Side-chain chemistry of a minibinder against an archaeal OB-fold protein

The site on this target, an archaeal Zn-ribbon domain-containing OB-fold protein, posed a problem of mixed chemistry. Nonpolar side chains lay exposed on its strands, close to loops bearing prolines, histidines and arginines, so a binder had to cover the greasy patches while accommodating the polar groups around them. Every structure and every verdict on binding described here came from computation rather than experiment.

The target sequence was: MFIESRELVMKHRIPVAKTERYWKGLEEGKVFKTVCKSCGKEHHPPRAECLCGGEVEWVEITGEGVVEAFTTVHTIPAGFEWHREPYTIAIARFGEVRVMGWAKEVRVGDVVRLKPGKDETGVWKVYFEVV

The starting design, a minibinder of 82 residues, was: GNYDVIKLAMDLQQKGLISEEIAEDLMFLTQWSEMLPALLQDALAFARKQAKSAPKEEAEALEEVIKALKKYMDEQGIPYHN

Backbone model:
Amino acid sequence: MFIESRELVMKHRIPVAKTERYWKGLEEGKVFKTVCKSCGKEHHPPRAECLCGGEVEWVEITGEGVVEAFTTVHTIPAGFEWHREPYTIAIARFGEVRVMGWAKEVRVGDVVRLKPGKDETGVWKVYFEVV
Amino acid sequence: GNYDVIKLAMDLQQKGLISEEIAEDLMFLTQWSEMLPALLQDALAFARKQAKSAPKEEAEALEEVIKALKKYMDEQGIPYHN
């Protein structure tokens, strides 16, 4: 059950033309946002269409962000290795957008960089690297 | 926005009011709802299912998540059953 929930986006038939740019970006080491050309609203995860109806532009998130929230997870899945280290899920602000990502350990106020990567199951994720 | 719901789930999990597994699933569904808004319907259904079988304290915490999801879904124009 939990594996299926954590993989919903990857296992669901998502309109590829609307989201492909984001996933290809991660493979290239880039994390994208979208910015509405009409109202200027920024979206992360990227939204292919703005709520105002305006066309969006795909923009790479660059530079550093600041951690605003986090939680540490210690769950050891049944039937799997007992050597798993705790991990952190965090929210960090990069300008006008917030990004949820993974890290070994962060605290509120930490300055971070985005580092896309594959986890041990081959799933692309956004990691935070403390500067 | 969706990050308000995600932050609430984080806070509740840190306080021990909902399990790590429930919180992570709520955060995952809510995060990706920006790309696929129908996932908010899945998140709401998940939270409701968990609340029905949870001990009182956890059920009360999940009701706060349900309220936040409904508010966000109203803002997004996404339908749900009351």

The binder's first helix lay across the target strands carrying A69 to T71 and I89 to I91, while its second ran from the target's V73 and H74 to P45 and P46. Each step made one or more substitutions in the parent, meaning the best design up to that point, and was judged against it.

With Q31→N, in the binder's second helix, predicted binding rose. The asparagine lay against the target's P45 and M100, as the glutamine had. Elsewhere, binder P37 gained contact with target R47, and binder M27 drew away from target M100. An amide shorter by one methylene may have let the helix settle more closely, although the unchanged partners left the cause uncertain. This variant became the parent.

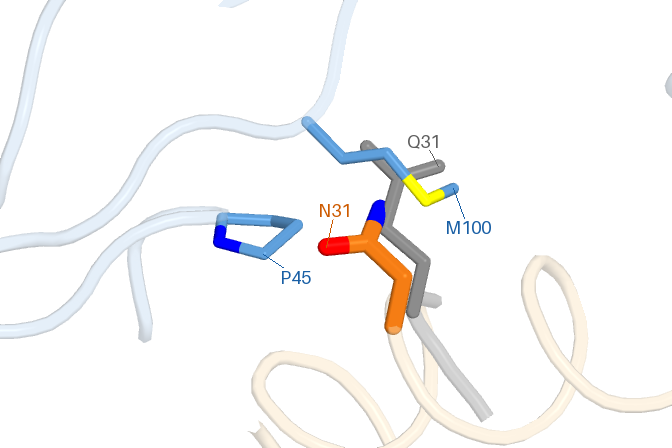
Q31→N beside target P45 and M100, with the old side chain in gray, the new one in orange and target residues in blue. Here and below, any dashes link polar atoms that lie close in one sampled model; the text counts only contacts that most of the models share.

The binder bearing Y3→K, in the first helix, was predicted to engage the target far less tightly than the parent. The tyrosine had rested against the target's I91 and R98, whereas the lysine variant could not be placed reliably on the target. An aromatic ring can cover an isoleucine and lie along an arginine. Lysine presumably offered a poorer surface, besides bringing a positive charge near R98.

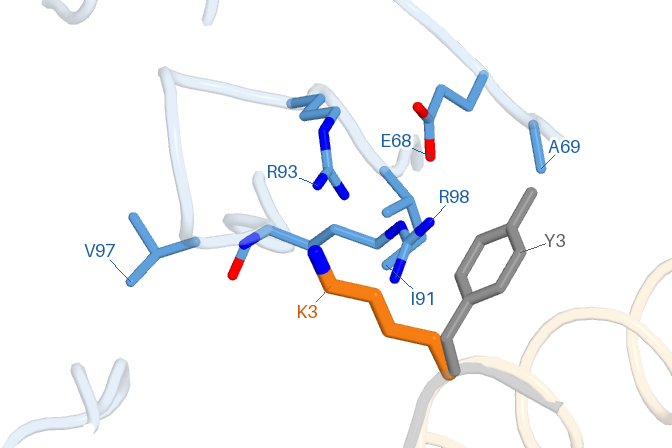
Y3→K laid onto the parent's pose, near target A69, I91 and R98.

Given I6→W, one turn further along, the model expected greatly diminished binding. The isoleucine had also touched target I91, and with tryptophan no dependable arrangement of the complex emerged. Since both residues are hydrophobic, the likely difficulty was the bulk of the indole between helix and strand.

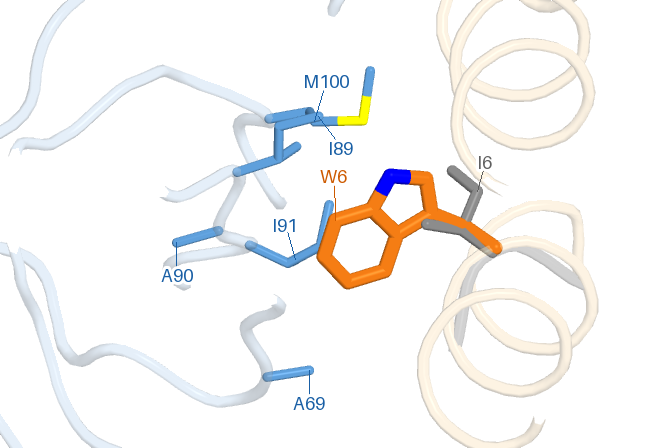
I6→W laid onto the parent's pose, near target I89, I91 and M100.

The substitution M35→I, at the end of the second helix, seemed to matter little for predicted binding. The methionine had touched the target's I14, T19, P45 and P46, and the isoleucine kept all but I14 while reaching R47. Binder E34 lost contact with target H44, and binder P37 with target R47. Either nonpolar shape apparently served to cover the prolines, and the parent was kept.

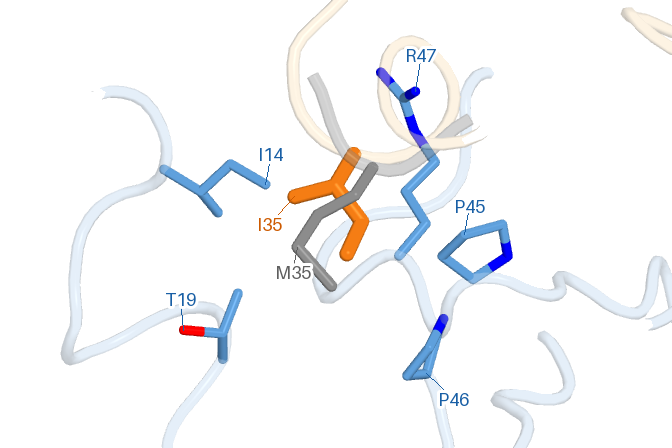
M35→I among target I14, T19, P45, P46 and R47.

When the binder took on I6→V and W32→Y together, the result was a predicted loss of binding. The valine still touched target I91. The tyrosine, in the second helix, gave up the tryptophan's contacts with the target's I14, Y22, W23 and P45 and met target M10 instead. Backbone hydrogen bonds from binder Q13 to target T72 and from binder E34 to target R47 also vanished, although binder E24 gained a salt bridge with target R6. Leaving the hydrophobic patch was a plausible cause, but neither substitution was tested alone.

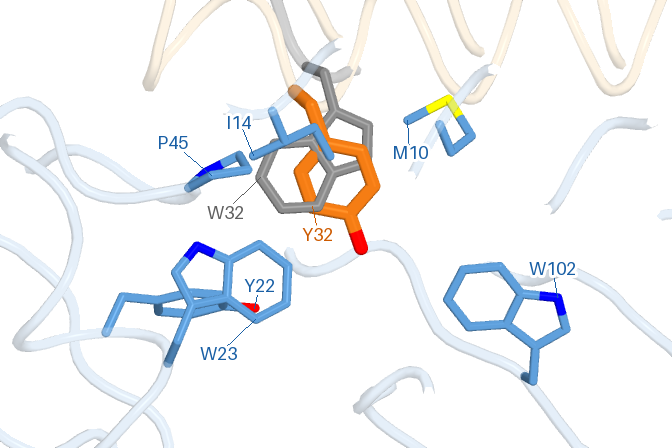
W32→Y with target M10, I14, Y22, W23 and P45.

With E34→W, late in the second helix, modelled binding dropped sharply. The glutamate had lain along the target's H43, H44 and P45, with a backbone hydrogen bond to R47. The tryptophan instead occupied the target surface formed by T19, Y22, P45 and P46, much of it previously covered by binder M35. The whole binder shifted, bringing its Y3 to target H44, P45 and V99 and taking its Q13 away from target T71 and T72. The ring appeared to have found a nonpolar site at the expense of the wider interface.

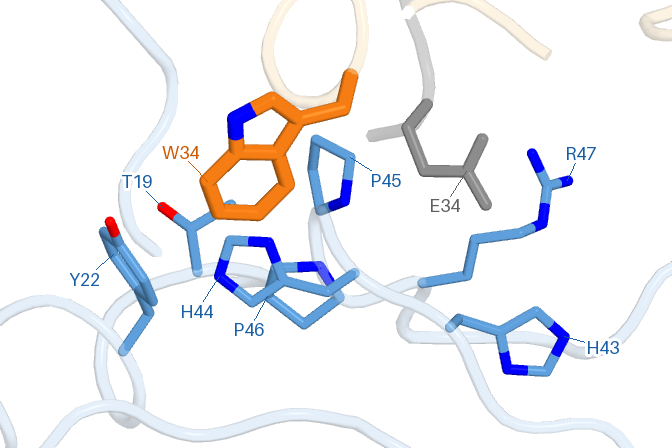
E34→W with target T19, Y22 and the stretch from H43 to R47.

The binder bearing L36→Y, in the loop after the second helix, was expected to engage the target about as tightly as the parent. The leucine had only grazed target R13, whereas the tyrosine lay against target T19. Binder K7 gained contact with target A69, while binder W32 lost target I14. This edge of the interface seemed to have room for a ring without rewarding it, and the substitution was not retained.

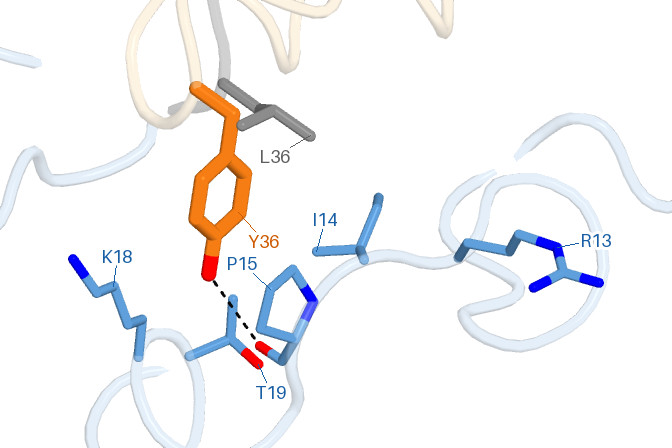
L36→Y near target R13, I14, P15 and T19.

Given S33→V, in the second helix, the model expected much weaker binding. The serine had made only marginal contact with target R47, yet the valine variant yielded no trustworthy complex. So light a contact did not explain the result. A branched side chain may have crowded the approach to the R47 loop or disturbed the end of the binder's helix.

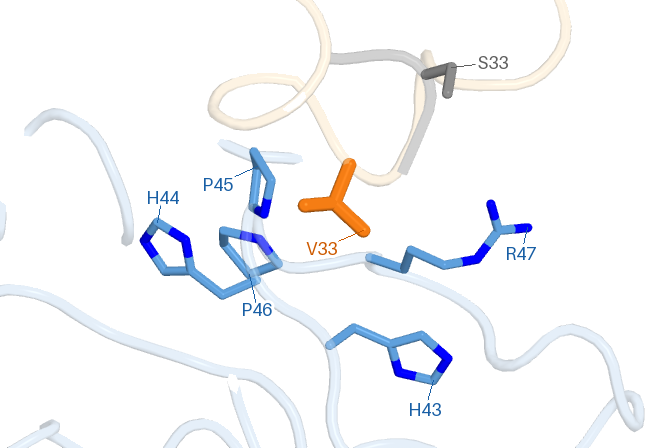
S33→V laid onto the parent's pose, beside target H43 to R47.

The substitution L39→I, in the third helix, seemed to leave predicted binding much as it was. The leucine had brushed target M10, and the isoleucine touched target H12. Binder K7 again reached target A69, while the backbone hydrogen bond between binder E34 and target R47 was lost. The two isomers appeared interchangeable at this peripheral position, and the parent stood.

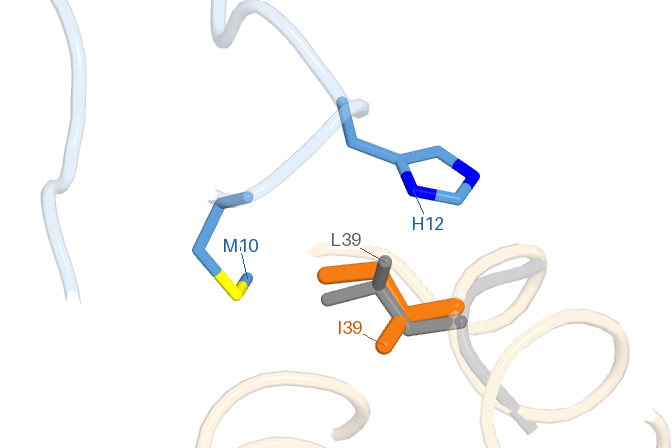
L39→I near target M10 and H12.

When the binder took on W32→M and Q76→E, the result was a predicted improvement in binding. Of the tryptophan's target partners, I14, Y22, W23 and P45, the methionine kept only I14. In the fourth helix, the glutamine had scarcely reached target L51, whereas the glutamate formed a salt bridge with target R47. Binder I6, K7 and M27 gained contacts with target M100, A69 and I89 respectively, and binder F28 lost target W102. The new charge pair and a more flexible side chain at position 32 could each have contributed. Both substitutions passed into the new parent.

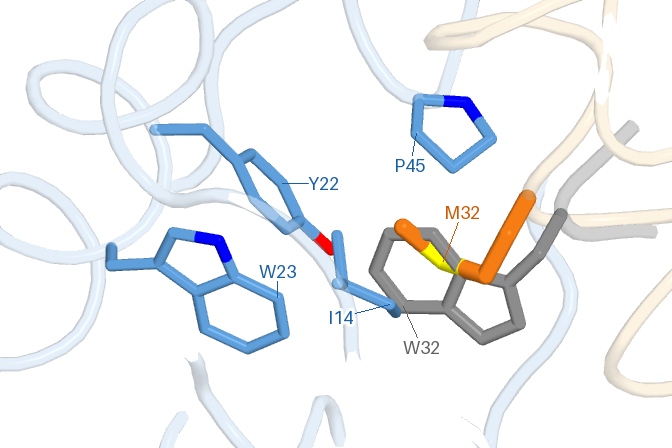
W32→M with target I14, Y22, W23 and P45.

With M32→G, predicted binding dropped. The methionine had rested on target I14, and the glycine made no lasting contact. Binder F28 lost target S5 and binder L36 lost target T19, and gains near the target's I89, I91 and M100 evidently did not compensate. Position 32 seemed to need a side chain that reached I14, though glycine may also have loosened the helix.

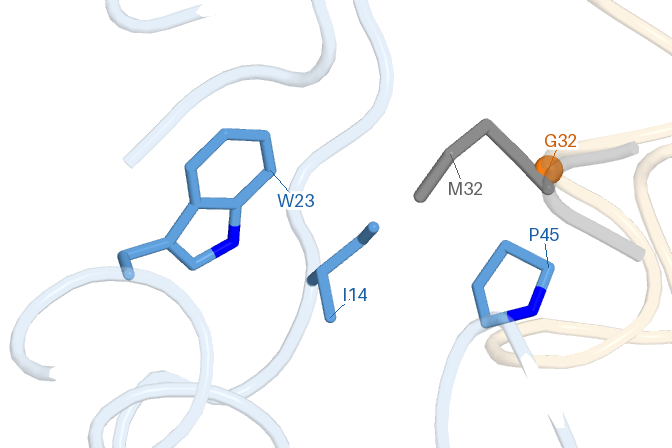
M32→G with target I14, W23 and P45.

The binder bearing Y3→F and F28→Y was predicted to engage the target about as tightly as the parent. At position 3, phenylalanine preserved the contacts with target I91 and R98, suggesting that the hydroxyl was dispensable. At position 28, in the second helix, the ring moved from target S5 and I14 to W102, to which binder E24 also gained a hydrogen bond. Binder M27 lost target T71. These exchanges apparently balanced, and neither substitution was kept.

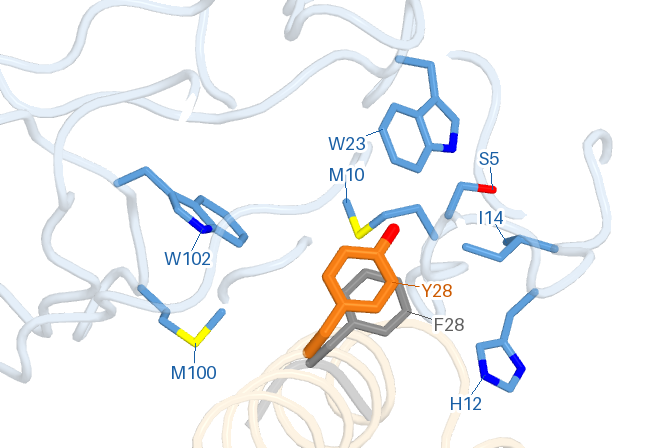
F28→Y with target S5, I14 and W102.

Given S33→D, the model expected severely diminished binding. In this parent the serine was joined to target R47 by a backbone hydrogen bond, whereas the aspartate held no steady contact with the target. Binder E34 formed a salt bridge with R47 but left target H44, and binder F28 and L36 lost target S5 and T19. An acid near an arginine was therefore no guarantee of benefit. Taken with the valine result, this suggested that the position depended on serine's small size or the local geometry it allowed.

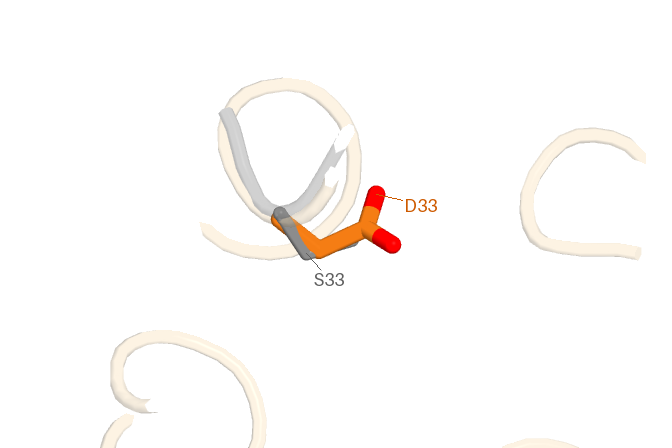
S33→D, with no target residue close enough to be drawn.

The pairing of Y3→N with E21→A seemed to hurt predicted binding badly. The tyrosine had covered target I91 and R98, while the glutamate, in the second helix, had no persistent target partner in this parent. The variant could not be positioned with any certainty. Loss of the ring was the likelier cause, echoing the lysine result without the added charge, but a contribution from the alanine could not be excluded.

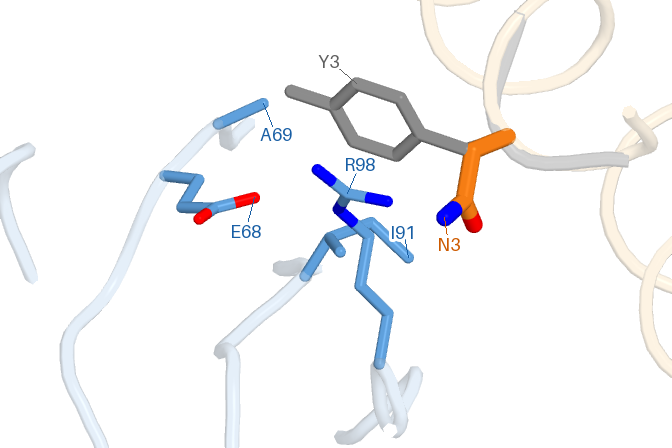
Y3→N laid onto the parent's pose, near target E68, A69, I91 and R98.

When the binder took on Y3→F and E20→D, the result was essentially no change in predicted binding. The phenylalanine retained target I91 and R98 and also touched A69. The aspartate, early in the second helix, kept the glutamate's contact with target V73 and its hydrogen bond to the H74 backbone, but no longer lay against that histidine. The main chemistry of both positions survived, and the parent remained in place.

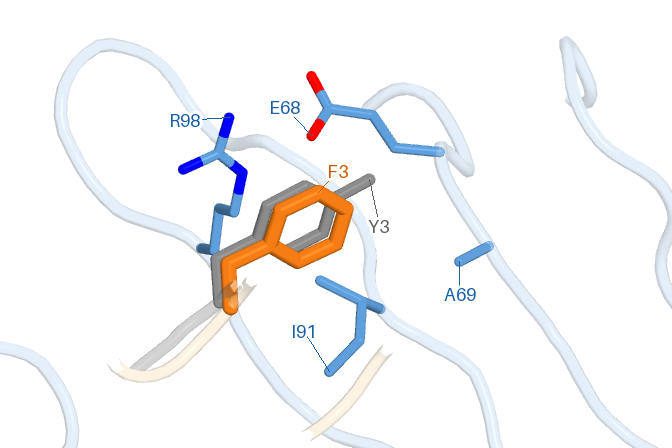
Y3→F with target E68, A69, I91 and R98.

With E34→F and the reversion E76→Q, modelled binding fell steeply. The phenylalanine abandoned the glutamate's contacts with target H44 and R47 and settled on T19, Y22, P45 and P46. At position 76, the salt bridge to target R47 became a hydrogen bond. The binder shifted again, its Q13 losing target T71 and T72 and its E24 losing target I89. The resemblance to E34→W pointed to the ring as the main cause, although the lost charge pair may have added to the damage.

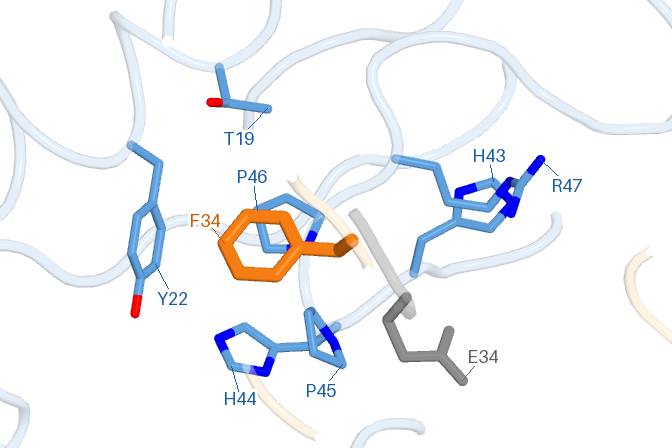
E34→F with target T19, Y22 and the stretch from H43 to R47.

The binder bearing E20→D alone was expected to engage the target about as tightly as the parent. The shorter acid again gave up resting on target H74 while keeping V73 and the hydrogen bond to the H74 backbone. That bond seemed to be within reach of either carboxylate, and the substitution was not carried forward.

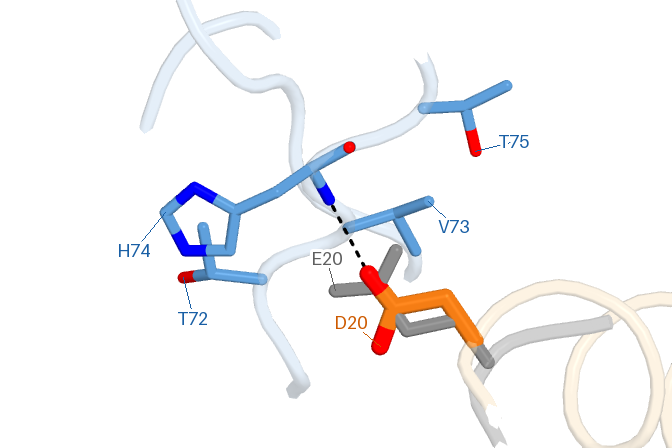
E20→D beside target V73, H74 and T75.

The best design overall thus carried Q31→N, W32→M and Q76→E. It was predicted to bind far better than the starting design, and its interface was modelled with confidence.

Its sequence was: GNYDVIKLAMDLQQKGLISEEIAEDLMFLTNMSEMLPALLQDALAFARKQAKSAPKEEAEALEEVIKALKKYMDEEGIPYHN

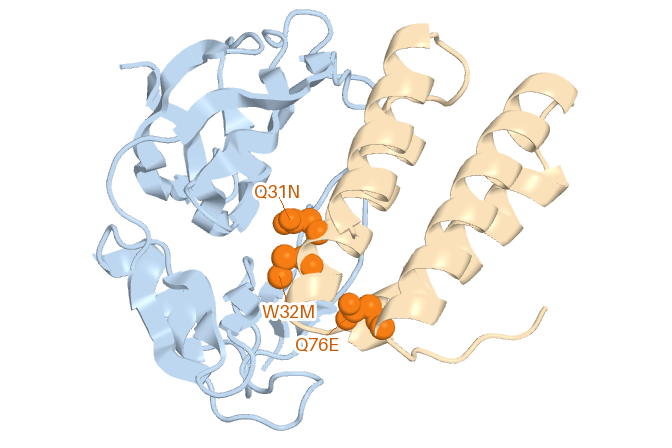
The final complex, with the target in pale blue, the binder in pale orange and side chains that differ from the start as orange spheres.

On the target's strands, the predictions favored an aromatic ring at binder position 3, tyrosine or phenylalanine, against I91 and R98, and a compact aliphatic residue at position 6. Binder M10 and M27 covered the target surface around T71 and I89, while binder Q13, Q14 and E24 hydrogen-bonded to target T71, F70 and Y87, although none of these binder residues was varied. Either acid served at position 20, beside the target's H74 backbone.

Around the target's P45 and R47, the predictions favored asparagine over glutamine at binder position 31, serine at 33, glutamate at 34 and methionine or isoleucine at 35. They also favored methionine at 32, against target I14, together with glutamate at 76, paired with target R47. Positions 36 and 39 tolerated the changes tried. The substitutions to avoid, by the same predictions, were lysine and probably asparagine at 3, tryptophan at 6, glycine and possibly tyrosine at 32, valine or aspartate at 33, and an aromatic ring at 34, which accompanied a shift of the whole binder.